Tuning a minibinder against a UPF0235 protein

The starting design is a helical minibinder of 82 residues, set against the UPF0235 protein J4N95_00265 from a Chloroflexota bacterium.

Target: MRYYRATVRAATAHIATGAGLEARIRVRLTPRSARNEITGWRDGLLRVRVTAPPVDGKANAALEQLVANTLGVRKSAVSVVSGARGREKTITIEGYSKDEVHDLLGRADT

Starting design: EEEERREDVERYMRDFERYVNAIRRGRGNERLSRRRARRLLKYLEEYLEFLESDEEPSEAEEELKEFLREKLEEYRRILEEL

The binder rests mainly on target loops. From helix 1, R5 and D8 meet target R32, and Y12 meets target V55. From helix 2, Y43, E46 and Y47 cover target P54 to D56, E49 pairs with target R85, and F50 and S53 reach target R87. Everything said here about binding comes from predicted structures, with nothing measured.

Each mutant alters the incumbent, the best binder so far, and is compared with it.

Problem. Does E4A/L32R/L79Y tend to improve or spoil binding?

Solution. It tends to improve predicted binding, and becomes the incumbent. Binder position 4 only grazes target R32 before and after, while binder positions 32 (helix 2) and 79 (helix 3) make no lasting target contact. The contacts do not explain the gain.

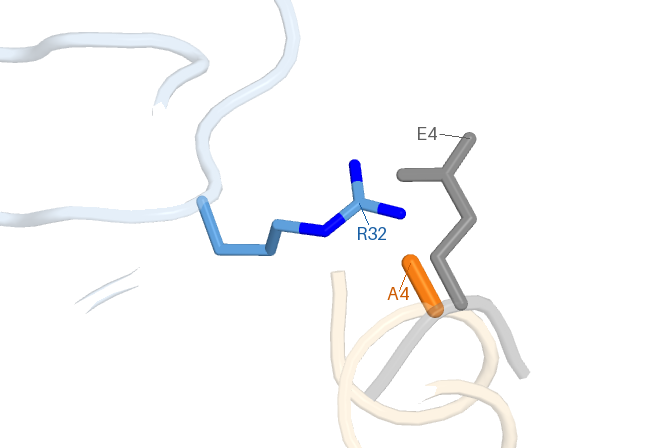
E4A beside target R32, with the old side chain gray, the new one orange and the target blue. Dashes in these pictures mark polar contacts in a single prediction; the discussion ignores those that don't recur across predictions.

Problem. Would R5M/E49K bind less well than the incumbent?

Solution. No, it is predicted to bind better, and both mutations stay. M5 still lies against target R32, giving up a backbone hydrogen bond to target P31 but removing a positive charge near target R87. Position 49, disengaged in the incumbent, now touches target R85 despite their like charges. Binder D54 gains a salt bridge with target R28. Less repulsion at position 5 may help, though neither mutation is tested alone.

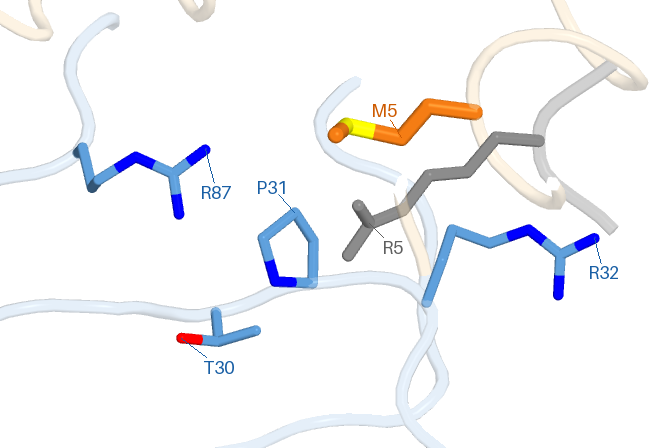
R5M beside target P31, R32 and R87.

Problem. Is binding gained or reduced with Y12T/S53V?

Solution. Greatly reduced, in the prediction, with no reliable placement on the target. Y12 only brushes target P53 and V55, whereas S53 touches target G86 and hydrogen-bonds to the backbone of target R87. Branched valine, lacking a hydroxyl, may suit that spot poorly.

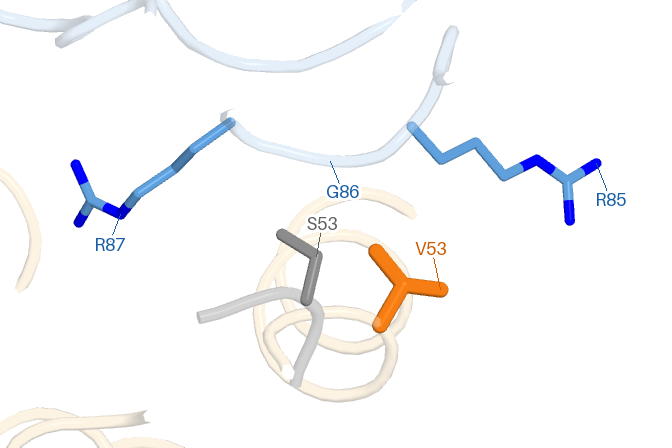
S53V beside target R85, G86 and R87.

Problem. Is M5V/F50V likely to improve or spoil binding?

Solution. It is predicted to spoil it badly, and no dependable complex emerges. M5 leans on target R32, and F50 nestles among target P31, P54, G86 and R87. Valine is probably too short to span the surface the ring covers.

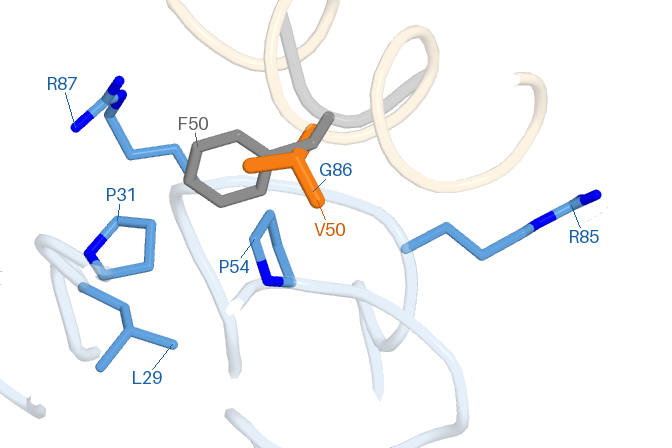
F50V overlaid on the earlier pose, near target P31, P54 and R87.

Problem. Would E1K/F50E bind less well than the incumbent?

Solution. Yes, far less well by prediction, with no settled pose. Lysine reverses the charge of the terminal E1, which pairs with target R49. Glutamate puts a charge where F50 meets two target prolines, plausibly a costly place to shed water.

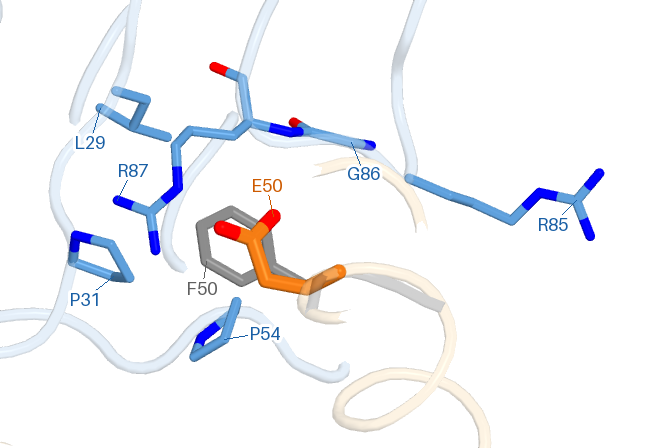
F50E overlaid on the earlier pose, near target P31, P54 and R87.

Problem. Is binding gained or reduced with E1R/D54E?

Solution. Predicted binding is sharply reduced. In the loop after helix 2, E54 keeps the salt bridges to target R28 and R87. R1, however, leaves target S33 and R49 for target T30 and R32, close to positive target R87. Trading attraction for repulsion is the likelier cause.

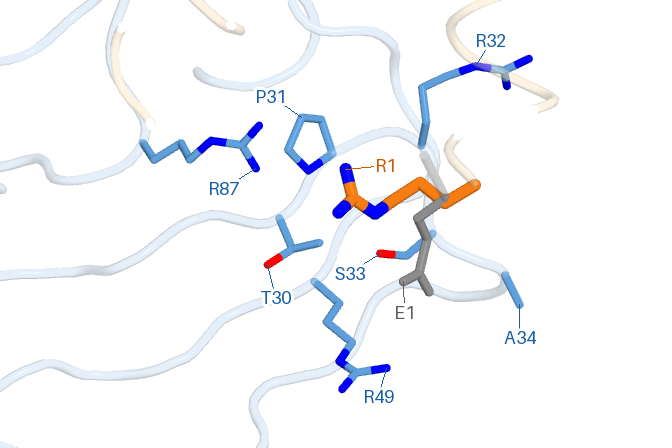
E1R among target R32, S33, R49 and R87.

Problem. Does D8L/Y47F tend to improve or spoil binding?

Solution. It tends to spoil modelled binding severely. L8 touches target R32 but cannot form aspartate's salt bridge, and binder R11 now lies near that same positive residue. F47 keeps target P54 but loses target V55. Either change could matter.

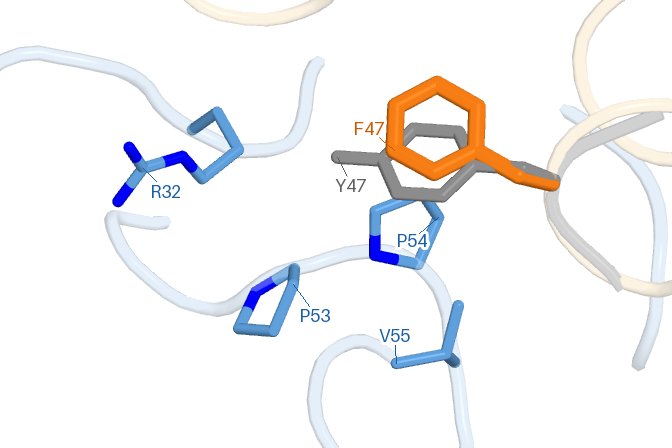
Y47F beside target P53, P54 and V55.

Problem. Would E1A/D8Y/Y47Q bind less well than the incumbent?

Solution. Yes, it is expected to bind far less well, and its placement is uncertain. It removes the acids that pair with target R49 and R32, along with the ring covering target P54 and V55. These losses cannot be separated.

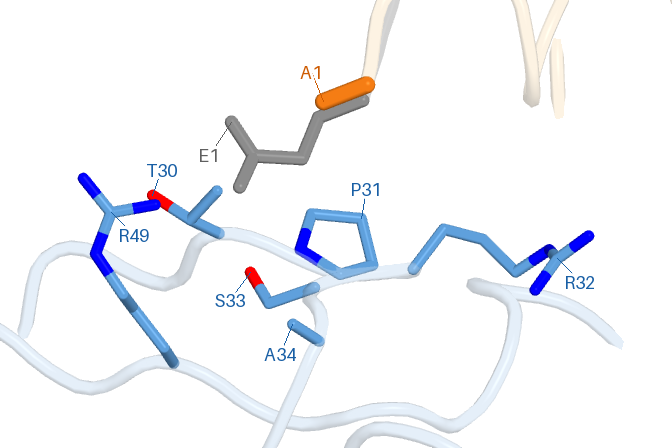
E1A overlaid on the earlier pose, near target S33 and R49.

Problem. Is binding gained or reduced with F50L/D54L?

Solution. Heavily reduced, as computed, with no convincing pose. L50 is hydrophobic but lacks a flat face for the target prolines, and L54 cannot reproduce the salt bridges to target R28 and R87. Hydrophobicity alone seems insufficient here.

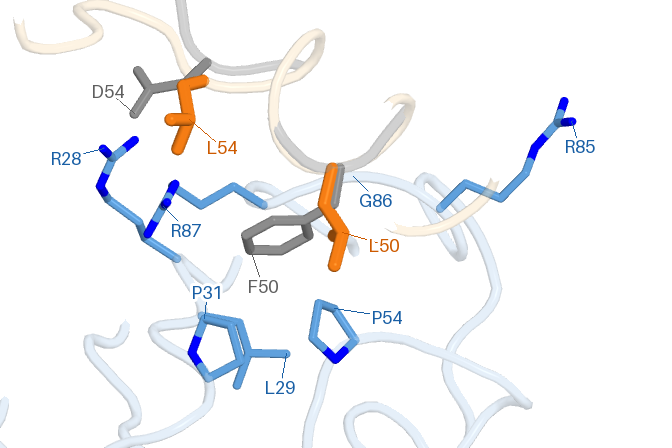
F50L/D54L overlaid on the earlier pose, near target R28, P31, P54 and R87.

Problem. Should we expect D8E/Y43W to improve or spoil binding?

Solution. It is expected to spoil it. E8 preserves the salt bridge to target R32. W43 still covers target V55 and D56 but loses tyrosine's hydrogen bond to the latter, which may account for the decline.

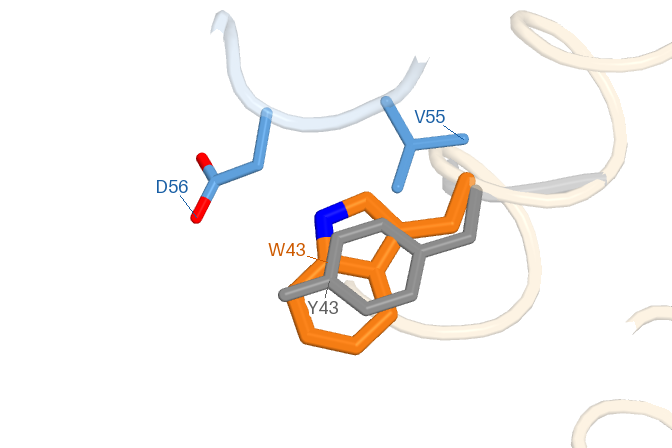
Y43W beside target V55 and D56.

Problem. Would Y47H/F50D bind less well than the incumbent?

Solution. Yes, predicted binding is much weaker, and no clear arrangement is found. Both original rings rest on target P54. A smaller, more polar histidine and a charged aspartate probably cover it poorly.

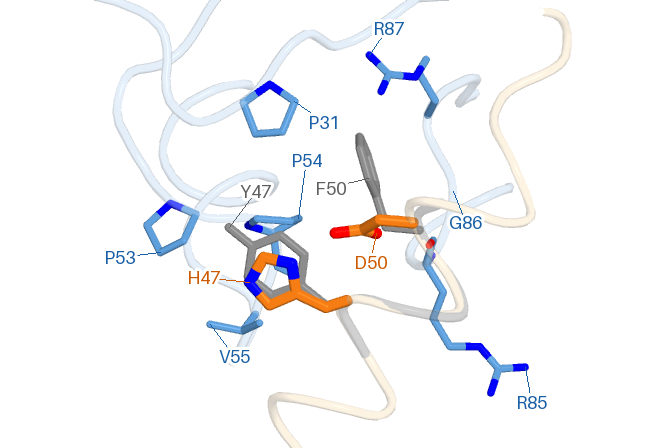
Y47H/F50D overlaid on the earlier pose, near target P31, P54, V55 and R87.

Problem. Is binding gained or reduced with Y12L/Y47T?

Solution. Modelled binding is greatly reduced, leaving no trustworthy pose even with F50 present. Y12 makes only glancing contact, so losing the Y47 ring from target P54 and V55 is the stronger suspect.

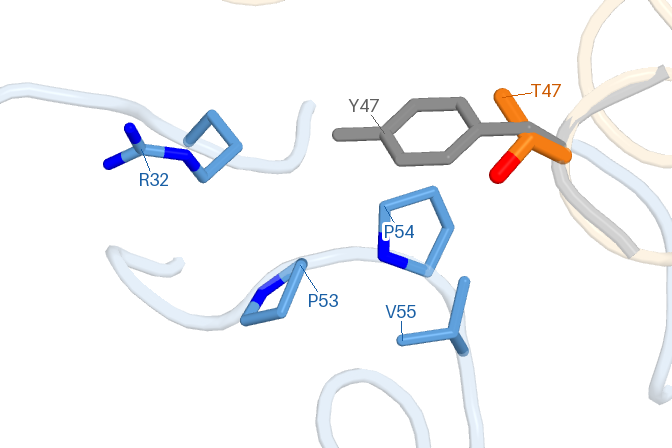
Y47T overlaid on the earlier pose, near target P54 and V55.

Problem. Does Y43L/S53D tend to improve or spoil binding?

Solution. It tends to spoil predicted binding. L43 keeps its packing but, like tryptophan, loses the hydrogen bond to target D56. D53 retains serine's contacts, yet neighbouring binder D54 loses its bridge to target R28. Both losses may contribute.

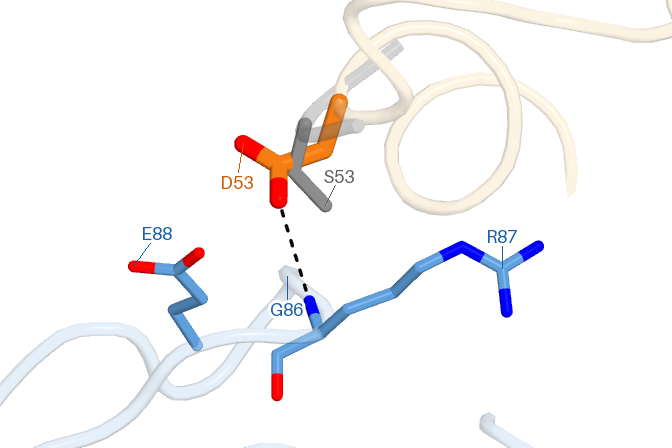
S53D beside target G86, R87 and E88.

Problem. Would K49E/L68I bind less well than the incumbent?

Solution. No, it is predicted to bind better, and takes over as incumbent. Restoring E49 replaces a like-charge encounter with a salt bridge to target R85, which binder E46 now also bridges. Position 68, in helix 3, has no persistent target contact either way, so charge matching is the likelier explanation. In hindsight, R5M may have carried E49K along.

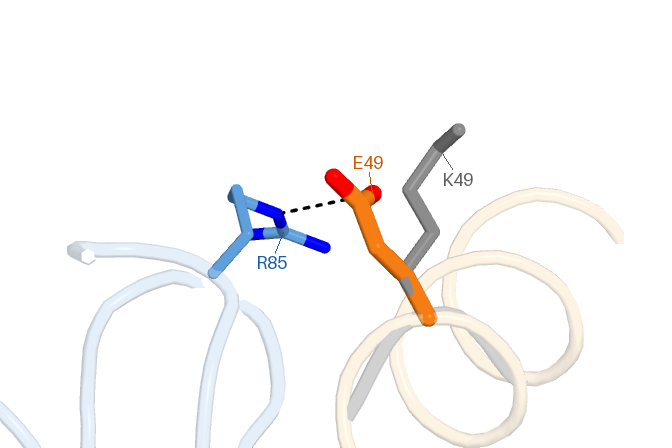
K49E beside target R85.

Problem. Is Y47T/F50W likely to improve or spoil binding?

Solution. It is predicted to spoil it severely. W50 keeps target P31, P54 and R87 but loses target G86. T47 leaves target P54 and merely skims target V55, while binder E46 parts from target R85. A larger ring at 50 apparently cannot make up for these losses, and may add to them.

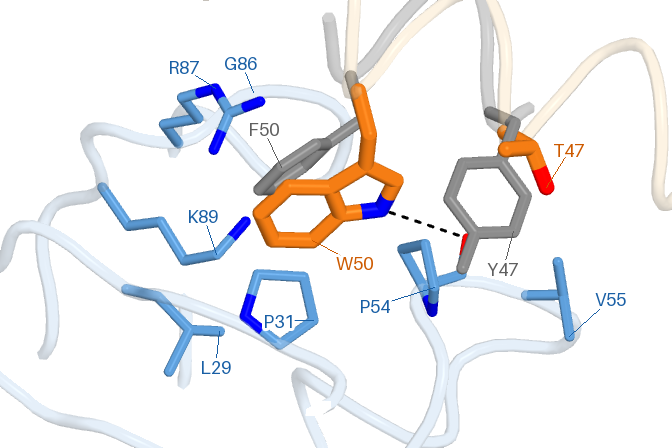
Y47T/F50W among target P31, P54, V55 and R87.

Problem. Would Y43L/F50I bind less well than the incumbent?

Solution. Yes, far less well in the model, with no reliable pose. Leucine lacks the hydroxyl that Y43 offers target D56, and branched isoleucine probably fits the target prolines worse than the flat F50.

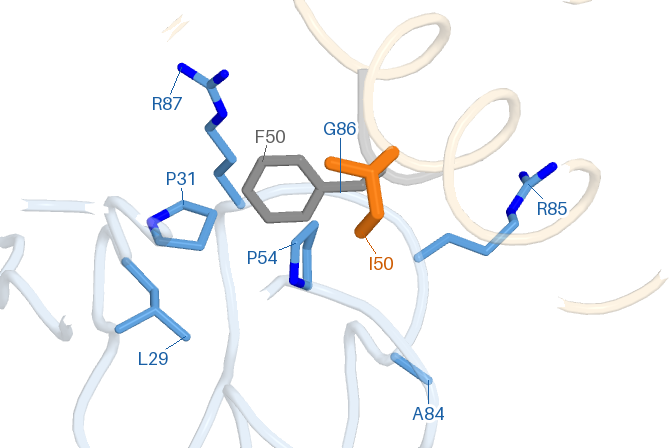
F50I overlaid on the earlier pose, near target P31, P54 and R87.

Problem. Is binding gained or reduced with E46W/S53Q/D54W?

Solution. Computed binding is drastically reduced, and the placement is unresolved. The tryptophans remove acids that pair with target R85, R28 and R87, while glutamine lengthens the side chain against target G86. Lost charge and crowding are both plausible causes.

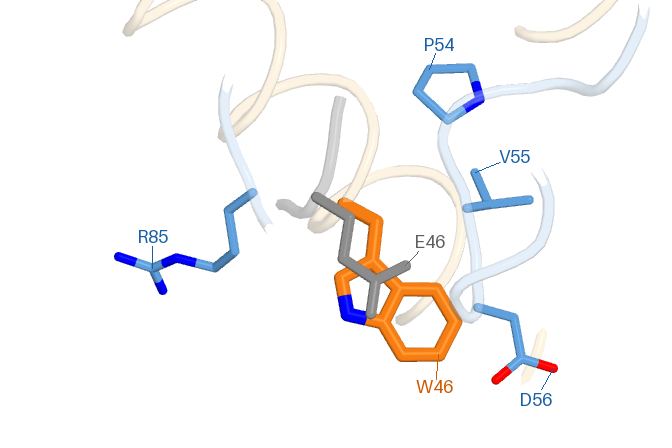
E46W beside target V55, D56 and R85.

The best design carries E4A/R5M/L32R/L68I/L79Y, with position 49 back to glutamate, and is predicted to bind far better than the start.

Final design: EEEAMREDVERYMRDFERYVNAIRRGRGNERRSRRRARRLLKYLEEYLEFLESDEEPSEAEEELKEFIREKLEEYRRIYEEL

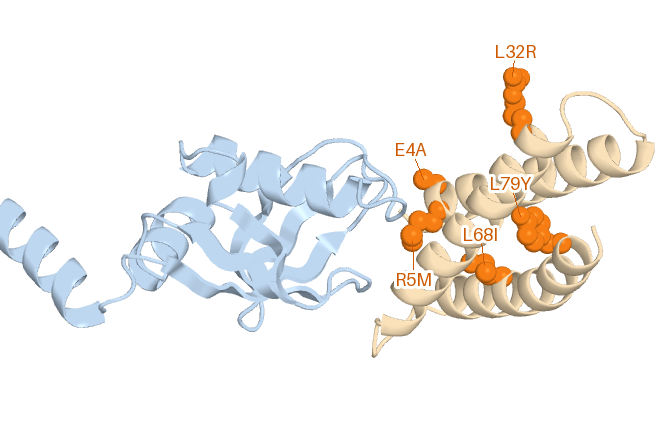
The final complex, with the target pale blue, the binder pale orange and side chains that differ from the start as orange spheres.

The predictions favor an aromatic centre edged with acids, although the mutations come in groups and individual roles remain inferences. At the centre, F50 covers target P31, P54, G86 and R87, Y47 covers target P54 and V55, and Y43 hydrogen-bonds to target D56. Small, polar S53 suits the backbone of target G86 and R87.

Around the edge, the favored acids are D8 for target R32, E46 and E49 for target R85, D54 for target R28 and R87, and E61 for target R87. Neutral A4 and M5 sit against target R32. The predictions argue against replacing the central rings, even with other aromatics, against swapping the paired acids for hydrophobic residues, and against placing positive charges beside the target's arginines.